An isoleucine stood out on the target, a greasy side chain on a helix otherwise rich in lysine, glutamate and arginine. The target was a helix-turn-helix domain-containing protein from Lactobacillus, and the binder was a nanobody. Nothing was measured in a lab: every structure was predicted, and every effect was called from the computed interface.

Target sequence: MPIEERLEKTQKEIESEIRIAMLEKDTTQSQLAEDLNLSKNVVSEAVRGYNTPRAKKARKKIRRWLGMEESNE

Starting nanobody: QVQLVESGGGLVQAGGSLRLSCAASGIDLDDLYSAWYRQDPGKQRALVARIYSESTITYDDSVKGRFTISRDNAKNTVHLQMNSLKPEDTAVYYCNAIDLDKEKMYWGQGTQVTVSS

The predicted pose of the binder on its target:
Amino acid sequence: MPIEERLEKTQKEIESEIRIAMLEKDTTQSQLAEDLNLSKNVVSEAVRGYNTPRAKKARKKIRRWLGMEESNE
Amino acid sequence: QVQLVESGGGLVQAGGSLRLSCAASGIDLDDLYSAWYRQDPGKQRALVARIYSESTITYDDSVKGRFTISRDNAKNTVHLQMNSLKPEDTAVYYCNAIDLDKEKMYWGQGTQVTVSS
């Protein structure tokens, strides 16, 4: 599998995992932003699996809040 | 109308095996997340295994190496092969399907698994 396809699959898998956890906890991106004191844009980037440092930092907080296993990105 | 129906539960001695099956109607499991959860009395349902594809499978640490989740798209079923069963595996097991586009989770009625020592 080419590197570009693996990165897209990984981003989609990251997003799906977080969105499933959000459904389990009955929460939304707006609620996560409020609970974690993050901007809605940063939360959206984190949920979508963006690889920027700020998105990765936010995603770690989001995953911990949702009770998810720590991910090595 | 979406319906998930579990089967294959029952009483088994420790060290034994069971195969749980979940038949779906009103929804196509292809390209959806499917899962098995367990529930102990007074507790929230906990993930046991989830499958999206052969390369995208998640197991709870307590069942790794003993349980195998699979999906048969032609029969629209998802399965949980439970080997080396322990009394701690005793619980009600629920089939689950997730439609992320609609932001909906669907649940089966549950099937009891009881593992005697």

Numbering runs sequentially along each chain and follows no antibody scheme. Every change was made in the binder, and each mutant was compared with the parent, the best design up to that point.

In the starting model, the binder's Tyr33 (in the CDR1 loop), Arg50 (CDR2) and Ile98 (CDR3) surrounded that isoleucine, the target's Ile20. Leu100 of CDR3 lay against the target's Ser16 and Arg19, while framework Tyr37 hydrogen-bonded to the target's Glu24.

## Mutant 1: positions 52 and 100

According to the structural model, phenylalanine in place of Tyr52 with tyrosine in place of Leu100 greatly decreased binding. Tyr52, in CDR2, had only grazed the target's Lys12, whereas Leu100 had packed on the helix and made a backbone hydrogen bond to the target's Arg19. The mutant could not be placed reliably. An aromatic ring may have been too bulky at 100, though neither change was isolated.

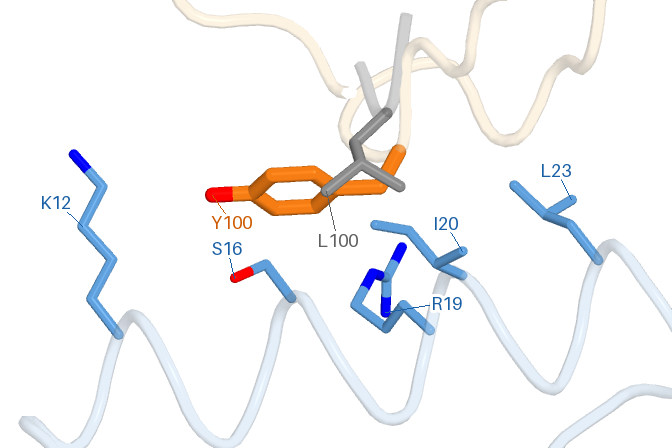
Tyrosine in place of Leu100 near the target's Ser16, Arg19 and Ile20, with the old side chain gray, the new one orange and target residues blue. Each close-up shows one of several predicted models, with close polar atoms joined by dashes; the text follows the consensus of the predictions, so the two can differ.

## Mutant 2: positions 52 and 103

Carrying serine in place of Tyr52 and aspartate in place of Glu103, the binder was essentially unchanged in predicted binding. Ser52 made no lasting contact. In CDR3, Asp103 formed a salt bridge with the target's Arg19, which Glu103 had only brushed, but Tyr33 came off the target's Ser16. Gain and loss may have cancelled.

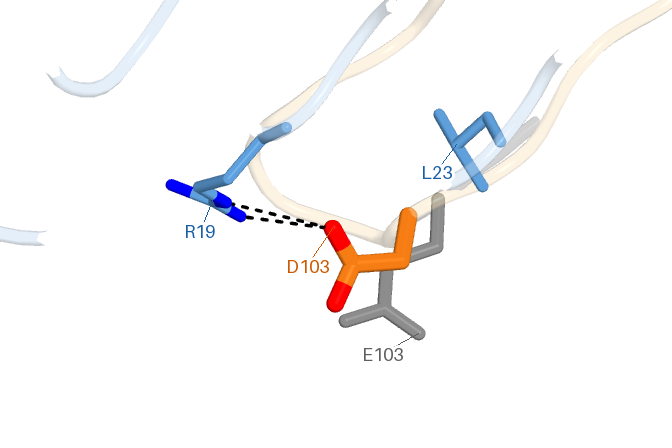
Aspartate in place of Glu103, with the target's Arg19 and Leu23.

## Mutant 3: positions 50 and 98

With serine in place of Arg50 and valine in place of Ile98, computed binding came out weaker than the parent's. Both original residues had packed on the target's Ile20, and Arg50 had also paired with the target's Glu24. No dependable pose emerged. Shortening both side chains perhaps left the isoleucine too exposed.

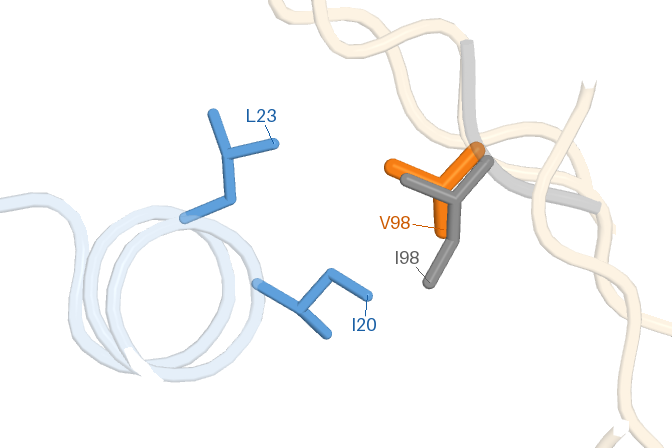
Valine in place of Ile98, with the target's Ile20 and Leu23.

## Mutant 4: positions 52 and 56

Our model estimated that serine in place of Tyr52 with aspartate in place of Thr56 did not appreciably change binding. Ser52 again stayed clear of the target. Thr56, in CDR2, had skimmed the target's Lys9 and Glu13; aspartate made a salt bridge with the first but sat near the like charge of the second. Repulsion plausibly offset the attraction.

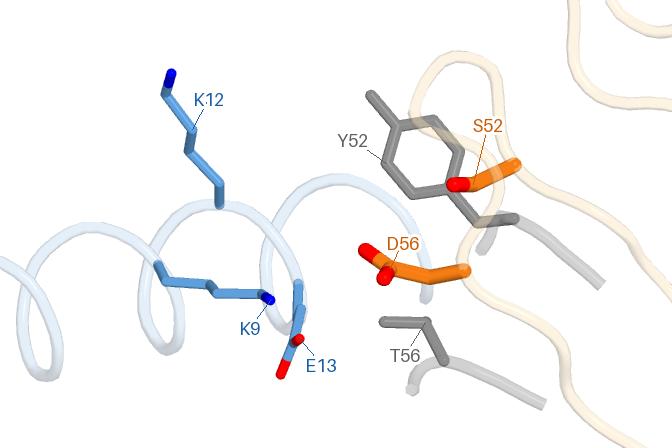
Aspartate in place of Thr56 and serine in place of Tyr52, with the target's Lys9, Lys12 and Glu13.

## Mutant 5: positions 33 and 100

Phenylalanine in place of Tyr33 with tyrosine in place of Leu100 was computed against the parent, and the outcome was strongly negative for binding. Tyr33 had rested on the target's Ser16 and Ile20, but the mutant's placement was too uncertain to read. Tyr100, shared with mutant 1, was the likelier cause.

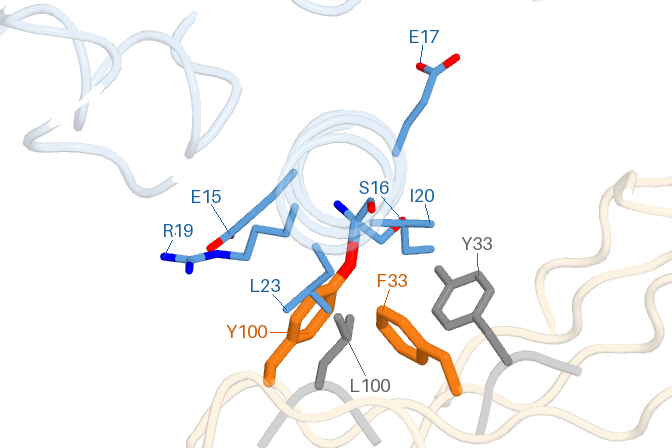
Tyrosine in place of Leu100 and phenylalanine in place of Tyr33, with the target's Ser16, Arg19 and Ile20.

## Mutant 6: positions 31 and 53

Checked in silico, glycine in place of Asp31 with proline in place of Ser53 looked like an upgrade. Neither position, in CDR1 and CDR2 respectively, held a steady contact before or after. Arg50 even lost its salt bridge to the target's Glu24, and Met105 left the target's Leu23, so contacts did not explain the gain. Flexible glycine and rigid proline may have reshaped the loops. This mutant became the parent.

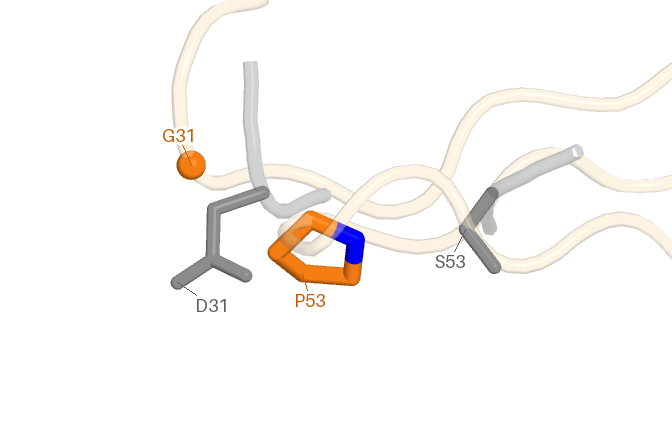
Glycine in place of Asp31 and proline in place of Ser53, with no target residue near enough to draw.

## Mutant 7: position 98

According to the structural model, valine in place of Ile98 increased binding. Valine, one carbon smaller, still packed on the target's Ile20, and Leu100 now reached that residue too. The trim probably let CDR3 settle more closely around it. This also cast suspicion on Ser50 in mutant 3, although that parent differed. Val98 was carried forward.

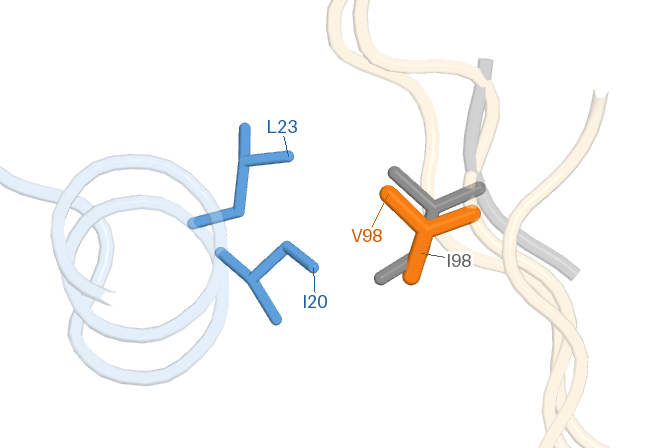
Valine in place of Ile98, beside the target's Ile20 and Leu23.

## Mutant 8: positions 50 and 100

Carrying proline in place of Arg50 and aspartate in place of Leu100, the binder was severely impaired in predicted binding. Both original residues had covered the target's Ile20, and the mutant found no convincing pose. Proline can disrupt a beta strand, and aspartate is a poor partner for a hydrocarbon surface; either could have been responsible.

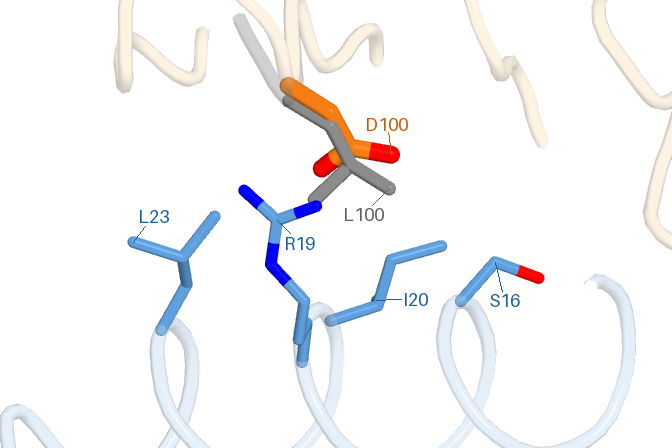
Aspartate in place of Leu100, laid onto the parent's pose, with the target's Ser16, Arg19 and Ile20.

## Mutant 9: positions 33 and 50

With proline in place of Tyr33 and valine in place of Arg50, modelled binding came out far weaker than the parent's. No trustworthy complex formed. Both changes shortened side chains that had met the target's Ile20, and proline also constrained the backbone, so the cause could not be separated.

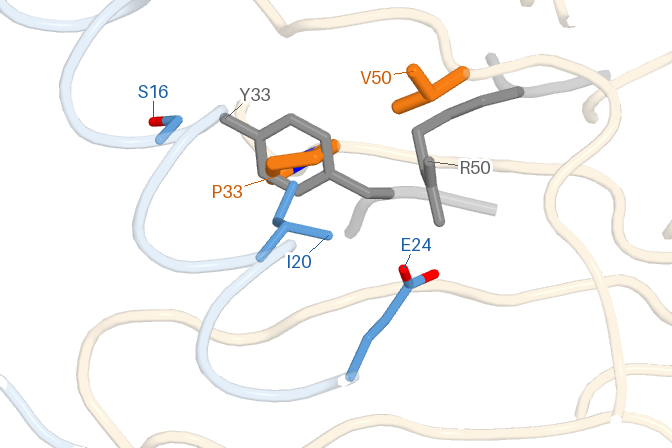
Proline in place of Tyr33 and valine in place of Arg50, with the target's Ser16, Ile20 and Glu24.

## Mutant 10: position 52

Our model estimated that histidine in place of Tyr52 left binding about where it was. In this parent, Tyr52 packed on the target's Glu13 and hydrogen-bonded to its Glu17, whereas histidine merely brushed the target's Ser16. The tyrosine's contacts apparently contributed little.

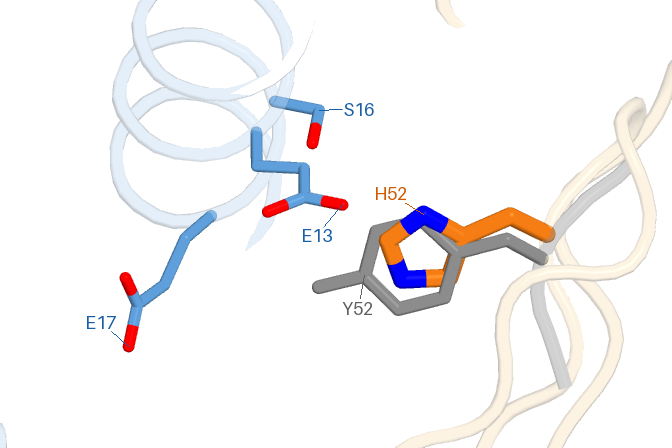
Histidine in place of Tyr52, with the target's Glu13, Ser16 and Glu17.

## Mutant 11: position 33

Isoleucine in place of Tyr33 was computed to be negative for binding. It kept contact with the target's Ile20 but not Ser16. Leu100 also came off Ile20, and Tyr52 lost its hydrogen bond to the target's Glu17. A new salt bridge from the binder's Glu54 to the target's Lys12 did not compensate. The branched side chain may have disturbed its neighbours' fit.

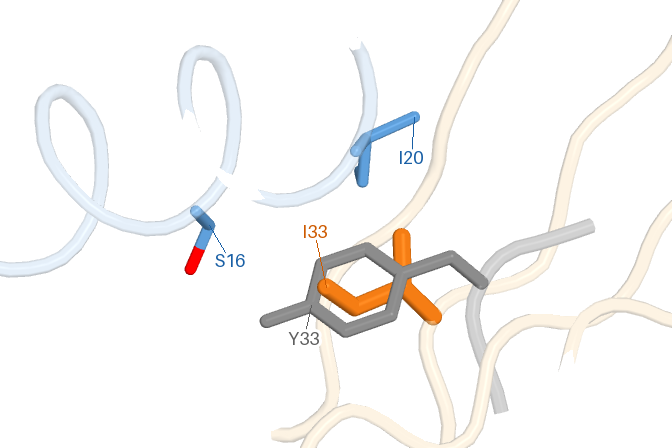
Isoleucine in place of Tyr33, with the target's Ser16 and Ile20.

## Mutant 12: positions 33 and 100

Checked in silico, phenylalanine in place of Tyr33 with aspartate in place of Leu100 looked like a major downgrade. The model could not settle on a pose. Phenylalanine removed only a hydroxyl, so the more probable cause was putting a charge where leucine had packed on the target's Ser16, Arg19 and Ile20.

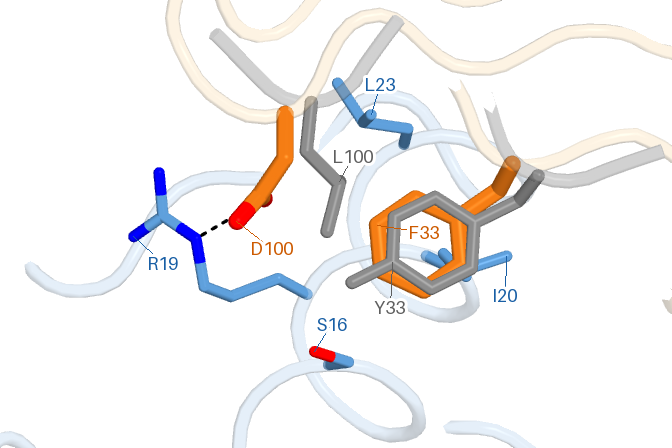
Aspartate in place of Leu100 and phenylalanine in place of Tyr33, with the target's Ser16, Arg19 and Ile20.

## Mutant 13: position 100

According to the structural model, isoleucine in place of Leu100 decreased binding. It retained the packing on the target's Ser16 and Arg19, and the backbone hydrogen bond, but no longer reached Ile20. The two isomers differ in where they branch, which suggested that shape mattered here beyond greasiness.

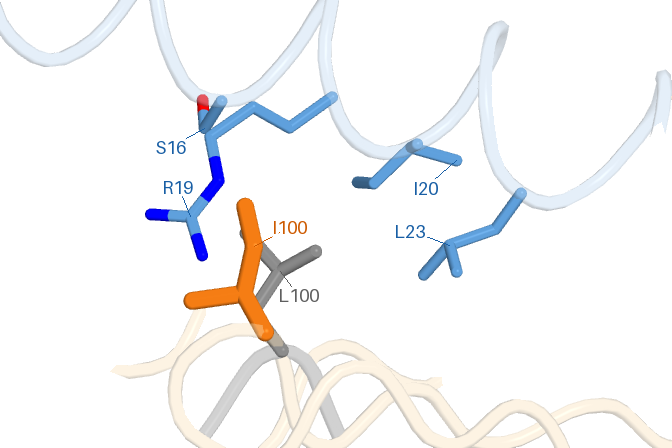
Isoleucine in place of Leu100, with the target's Ser16, Arg19, Ile20 and Leu23.

## Mutant 14: position 105

Carrying arginine in place of Met105, the binder was impaired in predicted binding. This CDR3 methionine had packed on the target's Glu24. Arginine instead lay on the target's Leu23, hydrogen-bonded to its backbone and formed a salt bridge with the target's Asp26. Tyr33 also gained a hydrogen bond to the target's Ser16, and Arg50 a salt bridge to its Glu17. The added contacts did not explain the decline, though exposed polar pairs often gain little over contact with water.

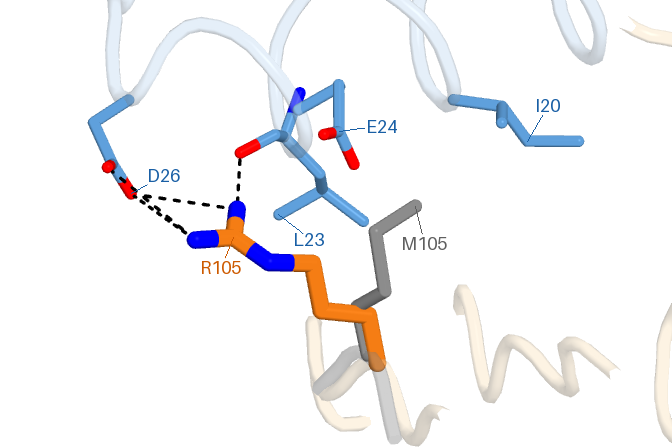
Arginine in place of Met105, with the target's Leu23, Glu24 and Asp26.

## Mutant 15: positions 33 and 52

With alanine in place of Tyr33 and serine in place of Tyr52, predicted binding came out stronger than the parent's. Ala33 only grazed the target's Ile20, and Ser52 gave up the tyrosine's contacts with the target's Glu13 and Glu17. However, the binder's Pro53 now packed on the target's Ser16, and its Glu54 on the target's Lys12 and Glu13. Removing two large rings seemingly let CDR2 approach the helix. Both changes entered the parent, with the credit shared.

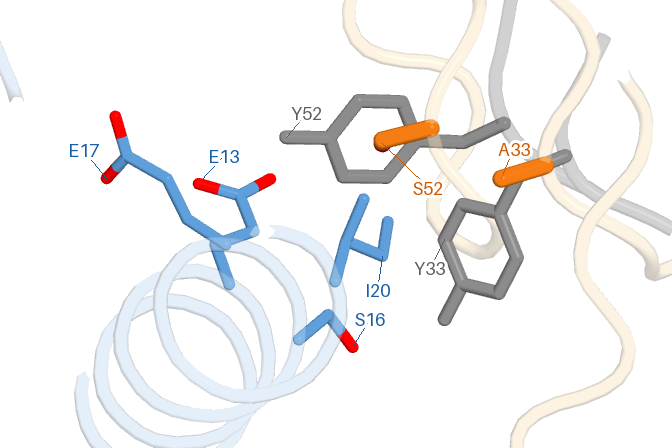
Alanine in place of Tyr33 and serine in place of Tyr52, with the target's Glu13, Ser16, Glu17 and Ile20.

## Mutant 16: positions 33 and 100

Our model estimated that methionine in place of Ala33 with tyrosine in place of Leu100 sharply diminished binding. Both changes added bulk beside the target's Ile20, and the binder's position became uncertain. Crowding was a reasonable guess, consistent with the earlier Tyr100 mutants.

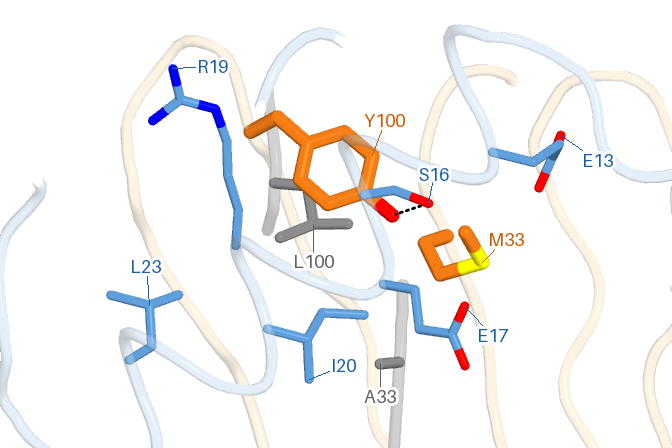
Tyrosine in place of Leu100 and methionine in place of Ala33, with the target's Ser16, Arg19 and Ile20.

## Mutant 17: positions 50 and 103

Methionine in place of Arg50 with phenylalanine in place of Glu103 gave a strongly negative computed outcome. Met50 still packed on the target's Ile20, but Phe103 only skimmed the target's Leu23, forfeiting the salt bridge that Glu103 made with Arg19 in this parent. The hydrogen bonds from Tyr37 to the target's Glu24 and from the Leu100 backbone to Arg19 also disappeared. Ala33 gained packing on Ile20, and the binder's Gln44 bonded to the target's Lys25, but the lost polar anchors apparently mattered more.

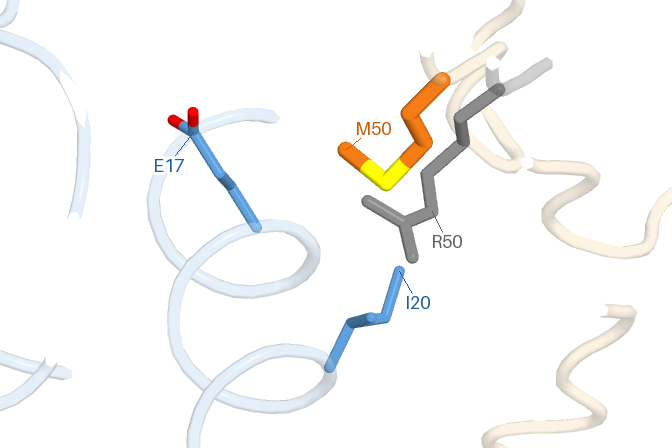
Methionine in place of Arg50, with the target's Glu17 and Ile20.

## Mutant 18: positions 54 and 100

Checked in silico, tyrosine in place of Glu54 with isoleucine in place of Leu100 looked like a downgrade. Tyr54 packed on the target's Lys12, Glu13 and Ser16 but lacked the glutamate's hydrogen bond to Ser16, while Ser52 gained one to Glu13. Ile100 reached the target's Ile20 this time, yet lost the backbone bond to Arg19. In both its mutants, then, isoleucine reproduced only part of leucine's fit.

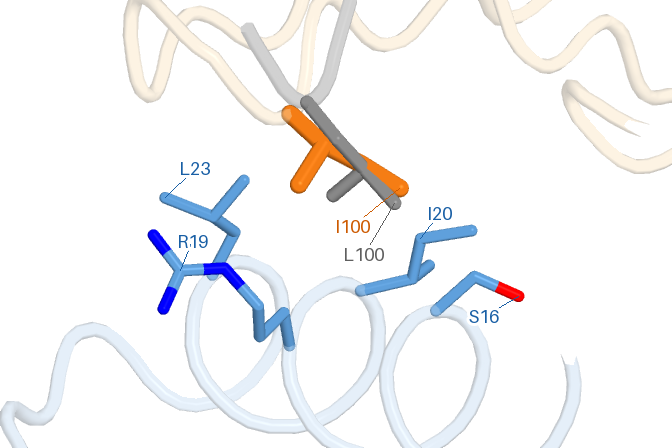
Isoleucine in place of Leu100, beside the target's Ser16, Arg19 and Ile20.

## Mutant 19: positions 50 and 100

According to the structural model, glutamate in place of Arg50 with methionine in place of Leu100 greatly decreased binding. Both original residues had lain on the target's Ile20, and no credible pose remained. Glutamate may have been repelled by the target's Glu17 and Glu24, or flexible methionine may have fitted less snugly than leucine.

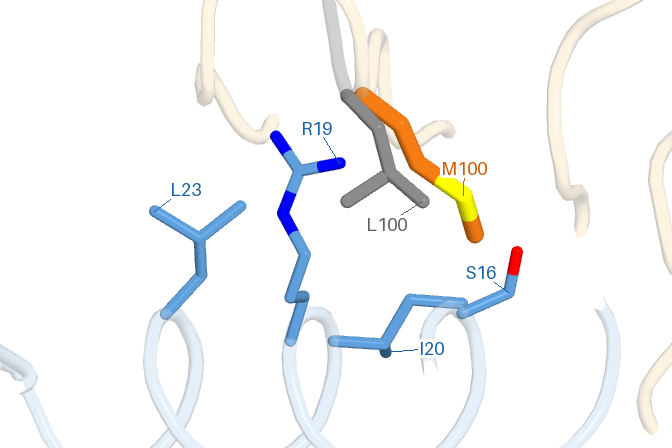
Methionine in place of Leu100, laid onto the parent's pose, with the target's Ser16, Arg19 and Ile20.

## What the predictions favored

The best design overall was mutant 15, carrying Gly31, Ala33, Ser52, Pro53 and Val98. Its predicted binding was far better than the starting nanobody's, though confidence in the interface was only moderate.

Final nanobody: QVQLVESGGGLVQAGGSLRLSCAASGIDLDGLASAWYRQDPGKQRALVARISPESTITYDDSVKGRFTISRDNAKNTVHLQMNSLKPEDTAVYYCNAVDLDKEKMYWGQGTQVTVSS

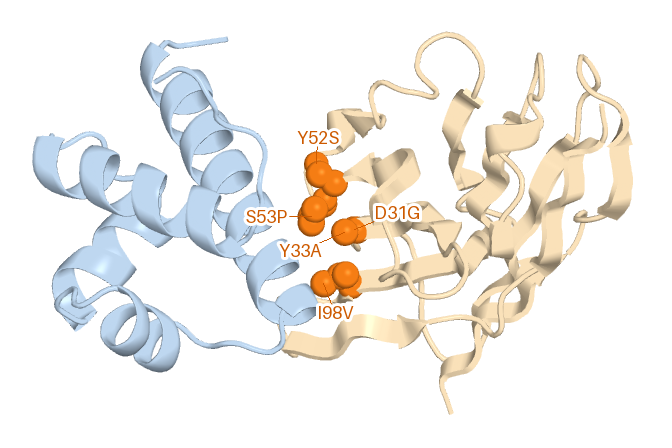
The whole final complex, target pale blue and binder pale orange, with side chains that differ from the start as orange spheres.

The predictions favored close nonpolar packing around the target's Ile20, supplied by a compact valine at 98, leucine at 100 and the long side chain of Arg50. Leucine seemed especially well suited, also covering the target's Ser16 and Arg19. Every mutant replacing Leu100 or Arg50 fared worse, although Arg50 was never changed alone.

Around this core, the model favored hydrogen bonds from Tyr37 to the target's Glu24 and from the Leu100 backbone to Arg19, an acid at 103 facing Arg19, and methionine at 105 against the target's Leu23 and Glu24. Small residues at 33 and 52, taken together, appeared to let Pro53 and Glu54 meet the target's Ser16, with Thr56 hydrogen-bonding to its Glu13. Framework Asp61 remained near the like charge of the target's Glu69, an untested possible liability.

The predictions argued against rings, acids or isoleucine at 100, isoleucine at 33 and arginine at 105. New salt bridges at the edge brought no net predicted gain in the mutants that made them; this target appeared to reward a close fit against its helix more than added charge pairs.